Interviewer: The starting design is a 64-residue minibinder, and its target is a cupin domain-containing protein from Actinomycetota.

Target: MHHLNVAACEFEYDDSDPAGYRCGVVRAGALLAAKETAIKLYEIPPGESLCPYHYEYAEEWLFVIEGEVAVRTPDGEQGVRSGALVCFSAGPDGAHKLTNRSAQPSRVILFSSSREPAIAVYPDSDKIGVWPGDDRDSVMLRRSDGDVPYYDGEV

Starting design: GLSEEEKEALIQRQKDYEDEQIEAVQEANENAEKPLFTPKDLEIIIKALKAGFEHYKERVEAAN

Modelled complex:
């Protein structure tokens, strides 16, 4: 049996992450040979956010191991603390951004399907991400202007 | 390795999941007051999914 103690992890930081999104990560699902689900542990330093505001077309769960995190959703922003469990639904209602607005590191678990294809939408930056199962076919595209009225741009 | 029956099951399971994702995106568009995806966005998404599925099939067919 392989196991990981979520209370005593060594988080890895990637110096190439931009300021504001620099978090430590443990890819627990991969370490424990999970095949259909992904579990990632994150350490979110004060002032950092985990990911840009986004939603996917799969459910994602948040569990707060330690500390507190501000959770922005379509309903607004709400702080949650150690022991909190949150489910982000598939689709726009599940949009979220996690930010540590406290003075201490926070540590969380994100749990989701690791299944591809995966689609994500980033409403703040008008981007759509598609991970179809092979990196060669992955796209990150800037959303187009959408459907426009017939005479849009005409004089 | 995997039998031909097991390979076929894996491929079908992946296709079914791809169809579920496409349906979810289309239903969200249908139910929203403002379209979440333009027809052009959907075309790009579907093209990427189709290519990714073909590469998945290749990997399954090559498995022992």
């Amino acid at each position: 049996m392989h196991h990981l103690n979520v209370a005593a992890c060594e988080f890895e930081y990637d110096d190439s992450d931009p300021a504001g999104y620099r978090c430590g990560v443990v890819r627990a699902g991969a370490l424990l040979a999970a095949k259909e689900t992904a579990i990632k542990l994150y350490e979110i330093p004060p002032g950092e956010s985990l990911c840009p505001y986004h939603y996917e077309y799969a459910e994602e769960w948040l569990f707060v191991i330690e500390g507190e995190v501000a959770v922005r959703t379509p309903d607004g922003e709400q702080g949650v603390r150690s022991g909190a469990l949150v489910c982000f639904s598939a689709g726009p209602d599940g949009a979220h951004k996690l930010t540590n607005r406290s003075a201490q590191p926070s540590r969380v678990i994100l749990f989701s399907s690791s299944r591809e294809p995966a689609i994500a939408v980033y409403p703040d930056s008008d981007k759509i991400g598609v991970w179809p199962g092979d990196d060669r076919d992955s796209v990150m595209l800037r959303r187009s202007d959408g459907d426009v009225p017939y005479y849009d741009g005409e004089v | 390795g995997l039998s031909e029956e097991e390979k076929e099951a894996l491929i079908q399971r992946q296709k079914d999941y791809e169809d579920e994702q496409i349906e979810a995106v289309q239903e969200a568009n249908e139910n929203a007051e403002k379209p979440l995806f333009t027809p052009k966005d959907l075309e790009i998404i579907i093209k990427a999914l189709k290519a990714g599925f073909e590469h998945y099939k290749e990997r399954v067919e090559a498995a022992n």

How does it sit?

Designer: It has two helices joined by a loop, and no dependable placement on the target. Every structure and binding effect here is predicted, not measured. Each candidate is compared with the reference, the best design so far.

Interviewer: Rate the binder replacements Pro35 to Gly, Leu36 to Ala and Ile45 to Asp.

Designer: Harmful to predicted binding. The first two loop positions lose rigidity and bulk, while the second helix gains a charge. Neither design settles on the target, so contacts offer no explanation.

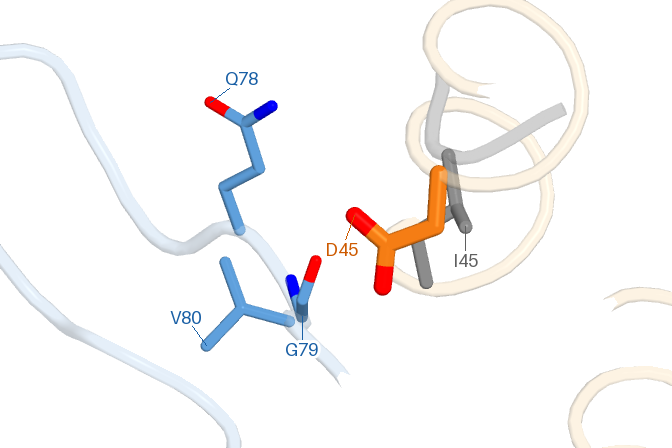
Ile45 to Asp near target Gln78, Gly79 and Val80, with the earlier binder overlaid on the new pose, the old side chain gray, the new orange and target residues blue. Here and below, any dashes link polar atoms that lie close in one sampled model; some don't hold up in repeat predictions, and the text doesn't count them.

Interviewer: Is binding enhanced by Asp41 to Asn with Ala51 to Phe?

Designer: No, it is predicted to diminish. The second helix loses a charge and gains an aromatic ring, but its placement stays uncertain.

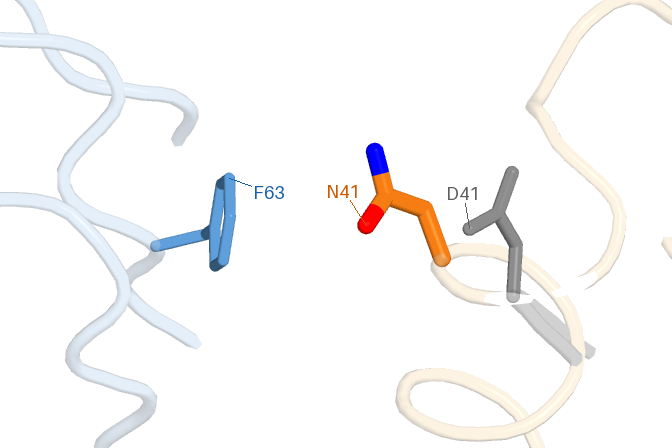
Asp41 to Asn near target Phe63, with the earlier binder overlaid on the new pose.

Interviewer: Verdict on Arg13 to Tyr, Phe37 to Leu and His55 to Gln?

Designer: Detrimental, by prediction. These span the first helix, loop and second helix, and without a reliable pose I cannot single one out.

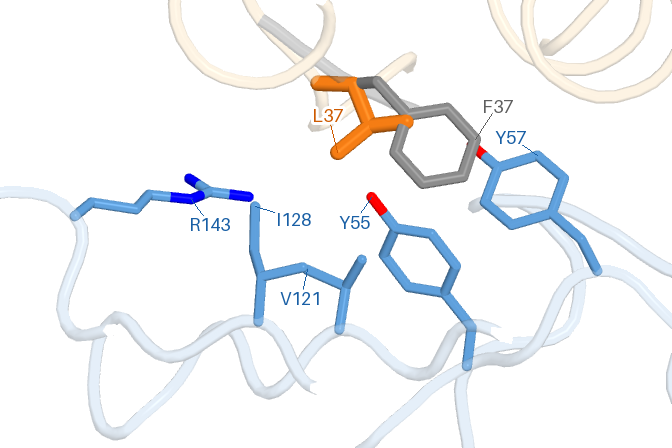
Phe37 to Leu amid target Tyr55, Tyr57, Val121, Ile128 and Arg143, with the earlier binder overlaid on the new pose.

Interviewer: Does Gln14 to Leu with Val25 to Leu gain or lose affinity?

Designer: It loses predicted affinity. The first helix becomes more hydrophobic, yet the binder still finds no definite seat.

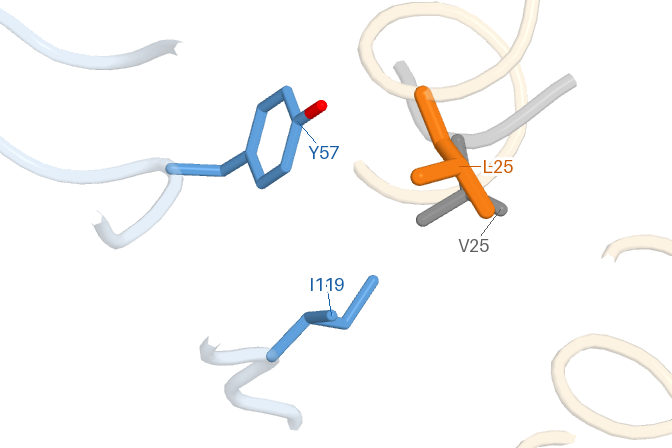
Val25 to Leu beside target Tyr57 and Ile119.

Interviewer: How do you rate Lys50 to Asn?

Designer: Most likely neutral for binding. This second-helix asparagine has no consistent partner on the target, and the starting design remains the reference.

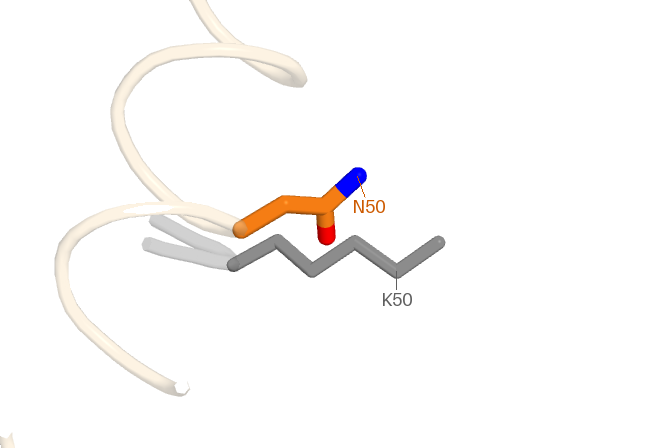
Lys50 to Asn, with no target residue near enough to draw.

Interviewer: Does Leu49 to Pro enhance binding?

Designer: No, modelled binding falls. Proline may disrupt the second helix, since it cannot donate a backbone hydrogen bond, but the pose is too uncertain to tell.

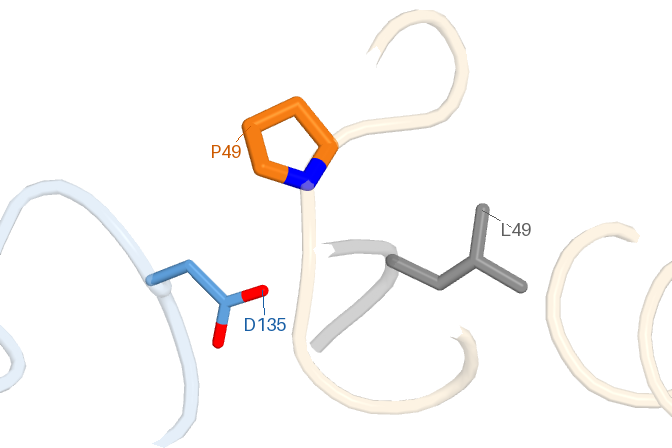
Leu49 to Pro near target Asp135, with the earlier binder overlaid on the new pose.

Interviewer: Your verdict on Tyr17 to Ala with Phe37 to Glu?

Designer: Predicted to be detrimental. The first helix and loop each give up an aromatic ring, though there are no trustworthy contacts to compare.

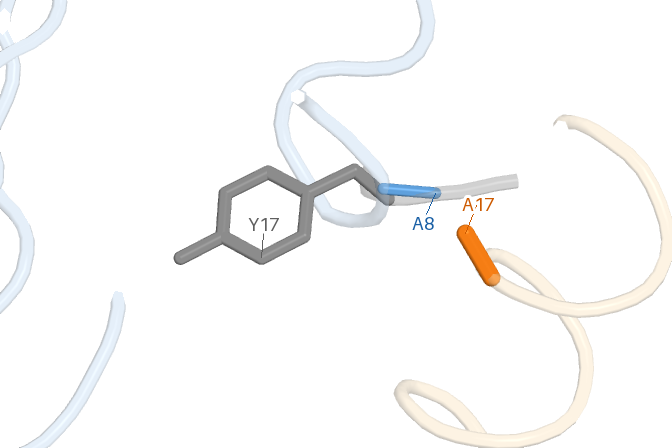
Tyr17 to Ala near target Ala8, with the earlier binder overlaid on the new pose.

Interviewer: Is affinity gained or lost with Glu18 to Gln and Gln21 to Ile?

Designer: Gained, in the prediction, and this becomes the reference. The binder now has a defined pose. In its first helix, Gln18 rests against target Pro117, and Ile21 against Pro117 and Ile119. Isoleucine plausibly suits that nonpolar patch, though the replacements share the credit.

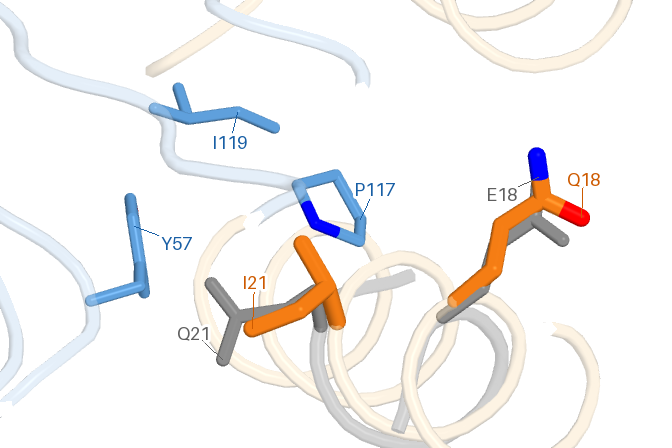
Gln21 to Ile and Glu18 to Gln beside target Tyr57, Pro117 and Ile119.

Interviewer: Rate Phe37 to His, Asp41 to Glu and Leu49 to Val.

Designer: Beneficial for predicted binding, and all are kept. In the loop, Phe37 lay against target Tyr57, Val121 and Ile128, whereas histidine hydrogen-bonds to Tyr57. Glu41 gives up aspartate's hydrogen bond to the target's Ser144 backbone but forms a salt bridge with Arg143, perhaps through its longer reach. Val49 retains target Pro117 while letting go of Val130 and Pro132. Elsewhere, binder Ile45 picks up Ile119 and Gln18 leaves Pro117. The new polar pairings may outweigh the lost packing.

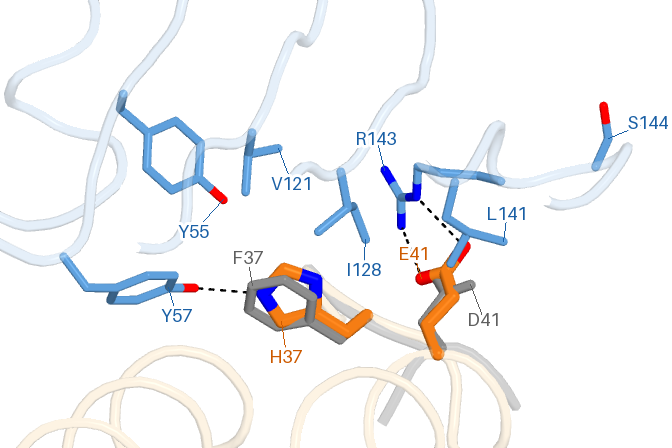
Asp41 to Glu and Phe37 to His among target Tyr57, Val121, Ile128, Arg143 and Ser144.

Interviewer: Is binding enhanced by Leu36 to Phe, Gly52 to Lys and Phe53 to Val?

Designer: No, predicted binding drops sharply, and the pose becomes unreliable. Loop residue Leu36 had leaned on target Pro92, its backbone hydrogen-bonded to Arg143. In the second helix, Phe53 grazed target Pro132, and Gly52 skimmed Pro132, Gly133, Asp134 and Asp137. Lysine may not fit there, but any of these replacements could be responsible.

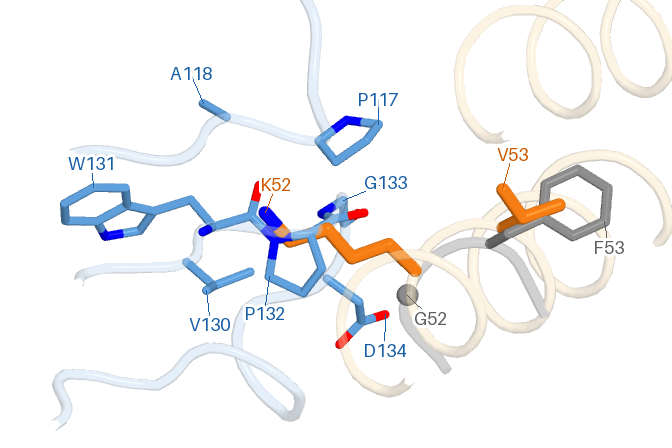
Gly52 to Lys and Phe53 to Val near target Pro132, Gly133 and Asp134, with the candidate overlaid on the earlier pose.

Interviewer: Verdict on Ala24 to Leu with Ile45 to Val?

Designer: Beneficial, as modelled, and both carry forward. In the first helix, alanine hardly reached target Tyr57, while leucine sits against it. Val45 keeps target Ile119 and Val130 but loses Ile128. Better coverage of the tyrosine ring is a plausible reason, although neither replacement is tested alone.

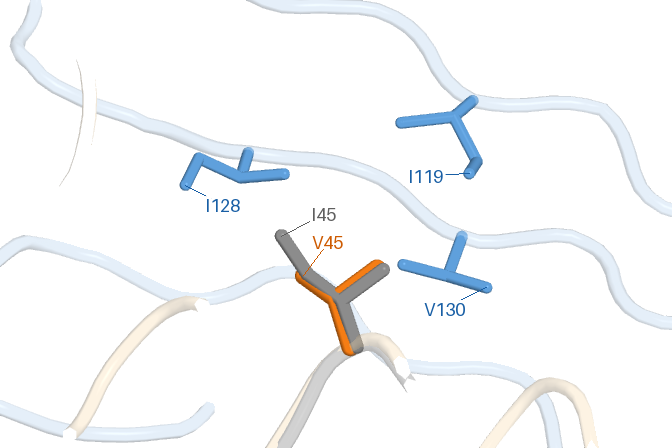
Ile45 to Val beside target Ile119, Ile128 and Val130.

Interviewer: Does Arg13 to Asp gain or lose affinity?

Designer: It gains predicted affinity and becomes the reference. This first-helix arginine formed a salt bridge with target Glu36 but sat near the like charge of target Arg115. Aspartate pairs with Arg115 instead, so repulsion apparently becomes attraction. Binder Gln18 also regains Pro117 and His37 meets Ile128, while Val45 slips off Ile119.

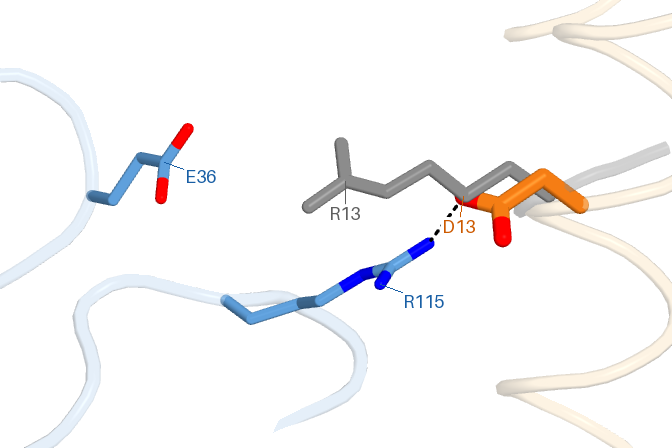
Arg13 to Asp with target Glu36 and Arg115.

Interviewer: What is your rating for Gln18 to Thr?

Designer: Neutral for binding, most likely, so glutamine stays. The shorter threonine only brushes target Pro117, and binder His37 loses Ile128. New hydrogen bonds, from binder Gln14 to Arg115 and binder Arg59 to the Gly133 backbone, may compensate.

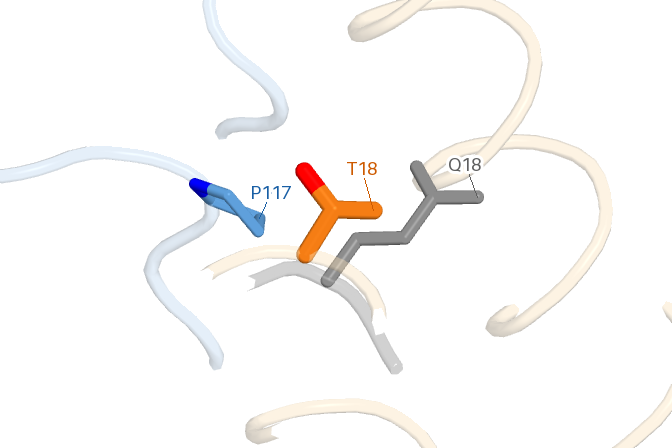
Gln18 to Thr beside target Pro117.

Interviewer: Does Leu36 to Gln with Glu41 to Gly enhance binding?

Designer: No, it is predicted to be far weaker. Gln36 keeps target Pro92 and hydrogen-bonds to Tyr55, but the backbone bond to Arg143 disappears. Gly41 forfeits the salt bridge to that same arginine and the packing with Ile128, and scarcely reaches Leu141. Contacts shift elsewhere too, but releasing Arg143 seems the likeliest cost.

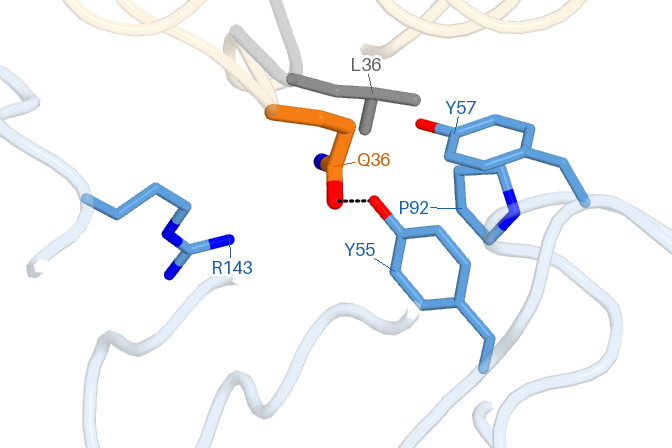
Leu36 to Gln among target Tyr55, Tyr57, Pro92 and Arg143.

Interviewer: And the verdict on Ile44 to Val with Gly52 to Val?

Designer: Strongly detrimental in the prediction, with no stable placement left. Ile44 had covered target Leu141, and Gly52 lay just within reach of Pro132 and Asp137. Both candidates that enlarge Gly52 lose the pose, suggesting tight space, though each carries other replacements.

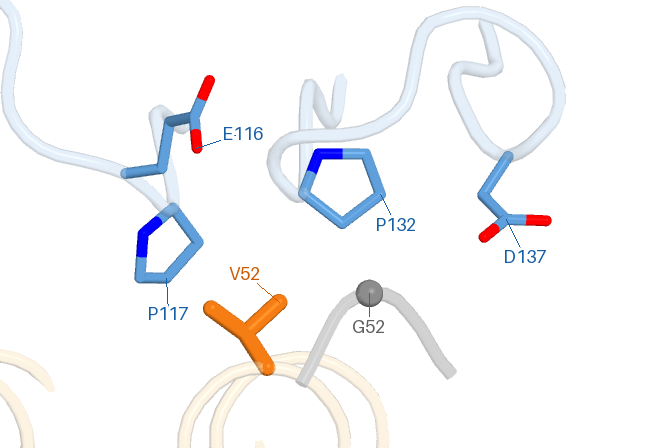
Gly52 to Val near target Glu116, Pro117, Pro132 and Asp137, with the candidate overlaid on the earlier pose.

Interviewer: Is affinity gained or lost with Ala28 to Met and His55 to Arg?

Designer: Predicted affinity rises, and both are kept. Met28, in the first helix, retains alanine's contact with target Tyr57 and extends to Ala90 and Gly91. Arg55 turns histidine's hydrogen bond with target Asp137 into a salt bridge, still lying against Asp134 and Arg136 despite the latter's like charge. Either could help. Meanwhile, binder Gln14 bonds to Arg115 and Val45 regains Ile119, as Gln18 leaves Pro117 and His37 leaves Val121.

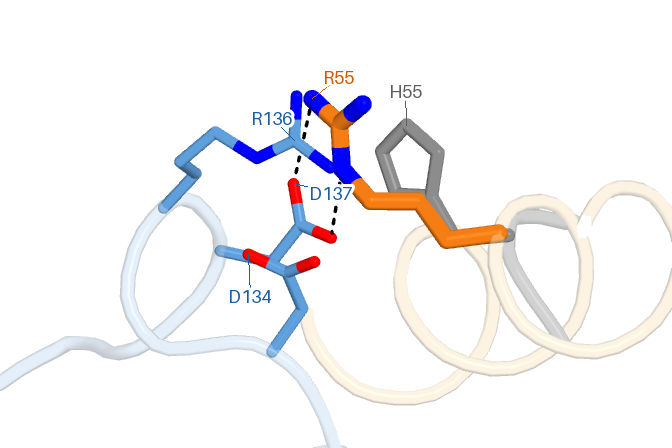
His55 to Arg with target Asp134, Arg136 and Asp137.

Interviewer: Which design is best overall?

Designer: That last candidate, with a confidently modelled interface and far better predicted binding than the start.

Final design: GLSEEEKEALIQDQKDYQDEIIELVQEMNENAEKPLHTPKELEIVIKAVKAGFERYKERVEAAN

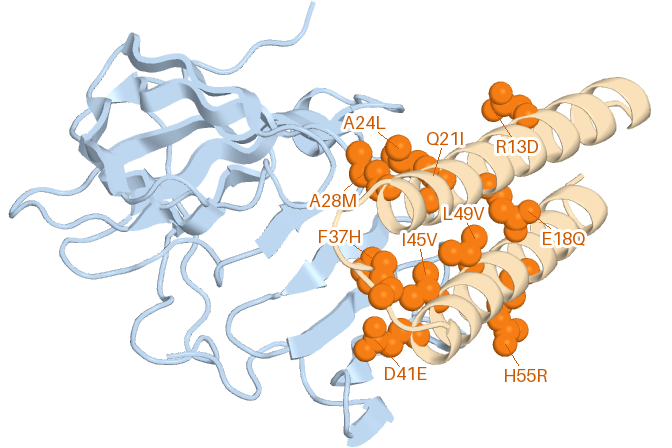
The final complex, with the target pale blue, the binder pale orange and side chains that differ from the start as orange spheres.

Interviewer: So what does this target want from a binder?

Designer: The predictions favor nonpolar coverage with matched charges around it. Binder Leu24, Val25 and Met28 gather around target Tyr57, which also hydrogen-bonds to His37. Binder Tyr17, Ile21 and Val49 cover target Pro117, while Ile44, Val45 and Ala48 cover the patch formed by Ile119, Val130 and Leu141. Acidic side chains at binder positions 13 and 41 pair with target Arg115 and Arg143, and arginine at 55 pairs with Asp137. Binder Gln14 adds a hydrogen bond to Arg115, and Leu36 meets Pro92 while its backbone holds Arg143.

The predictions argue against a positive charge facing Arg115 and against proline at binder position 49. More tentatively, since those replacements come in groups, they disfavor enlarging Gly52 or giving up the bonds to Arg143.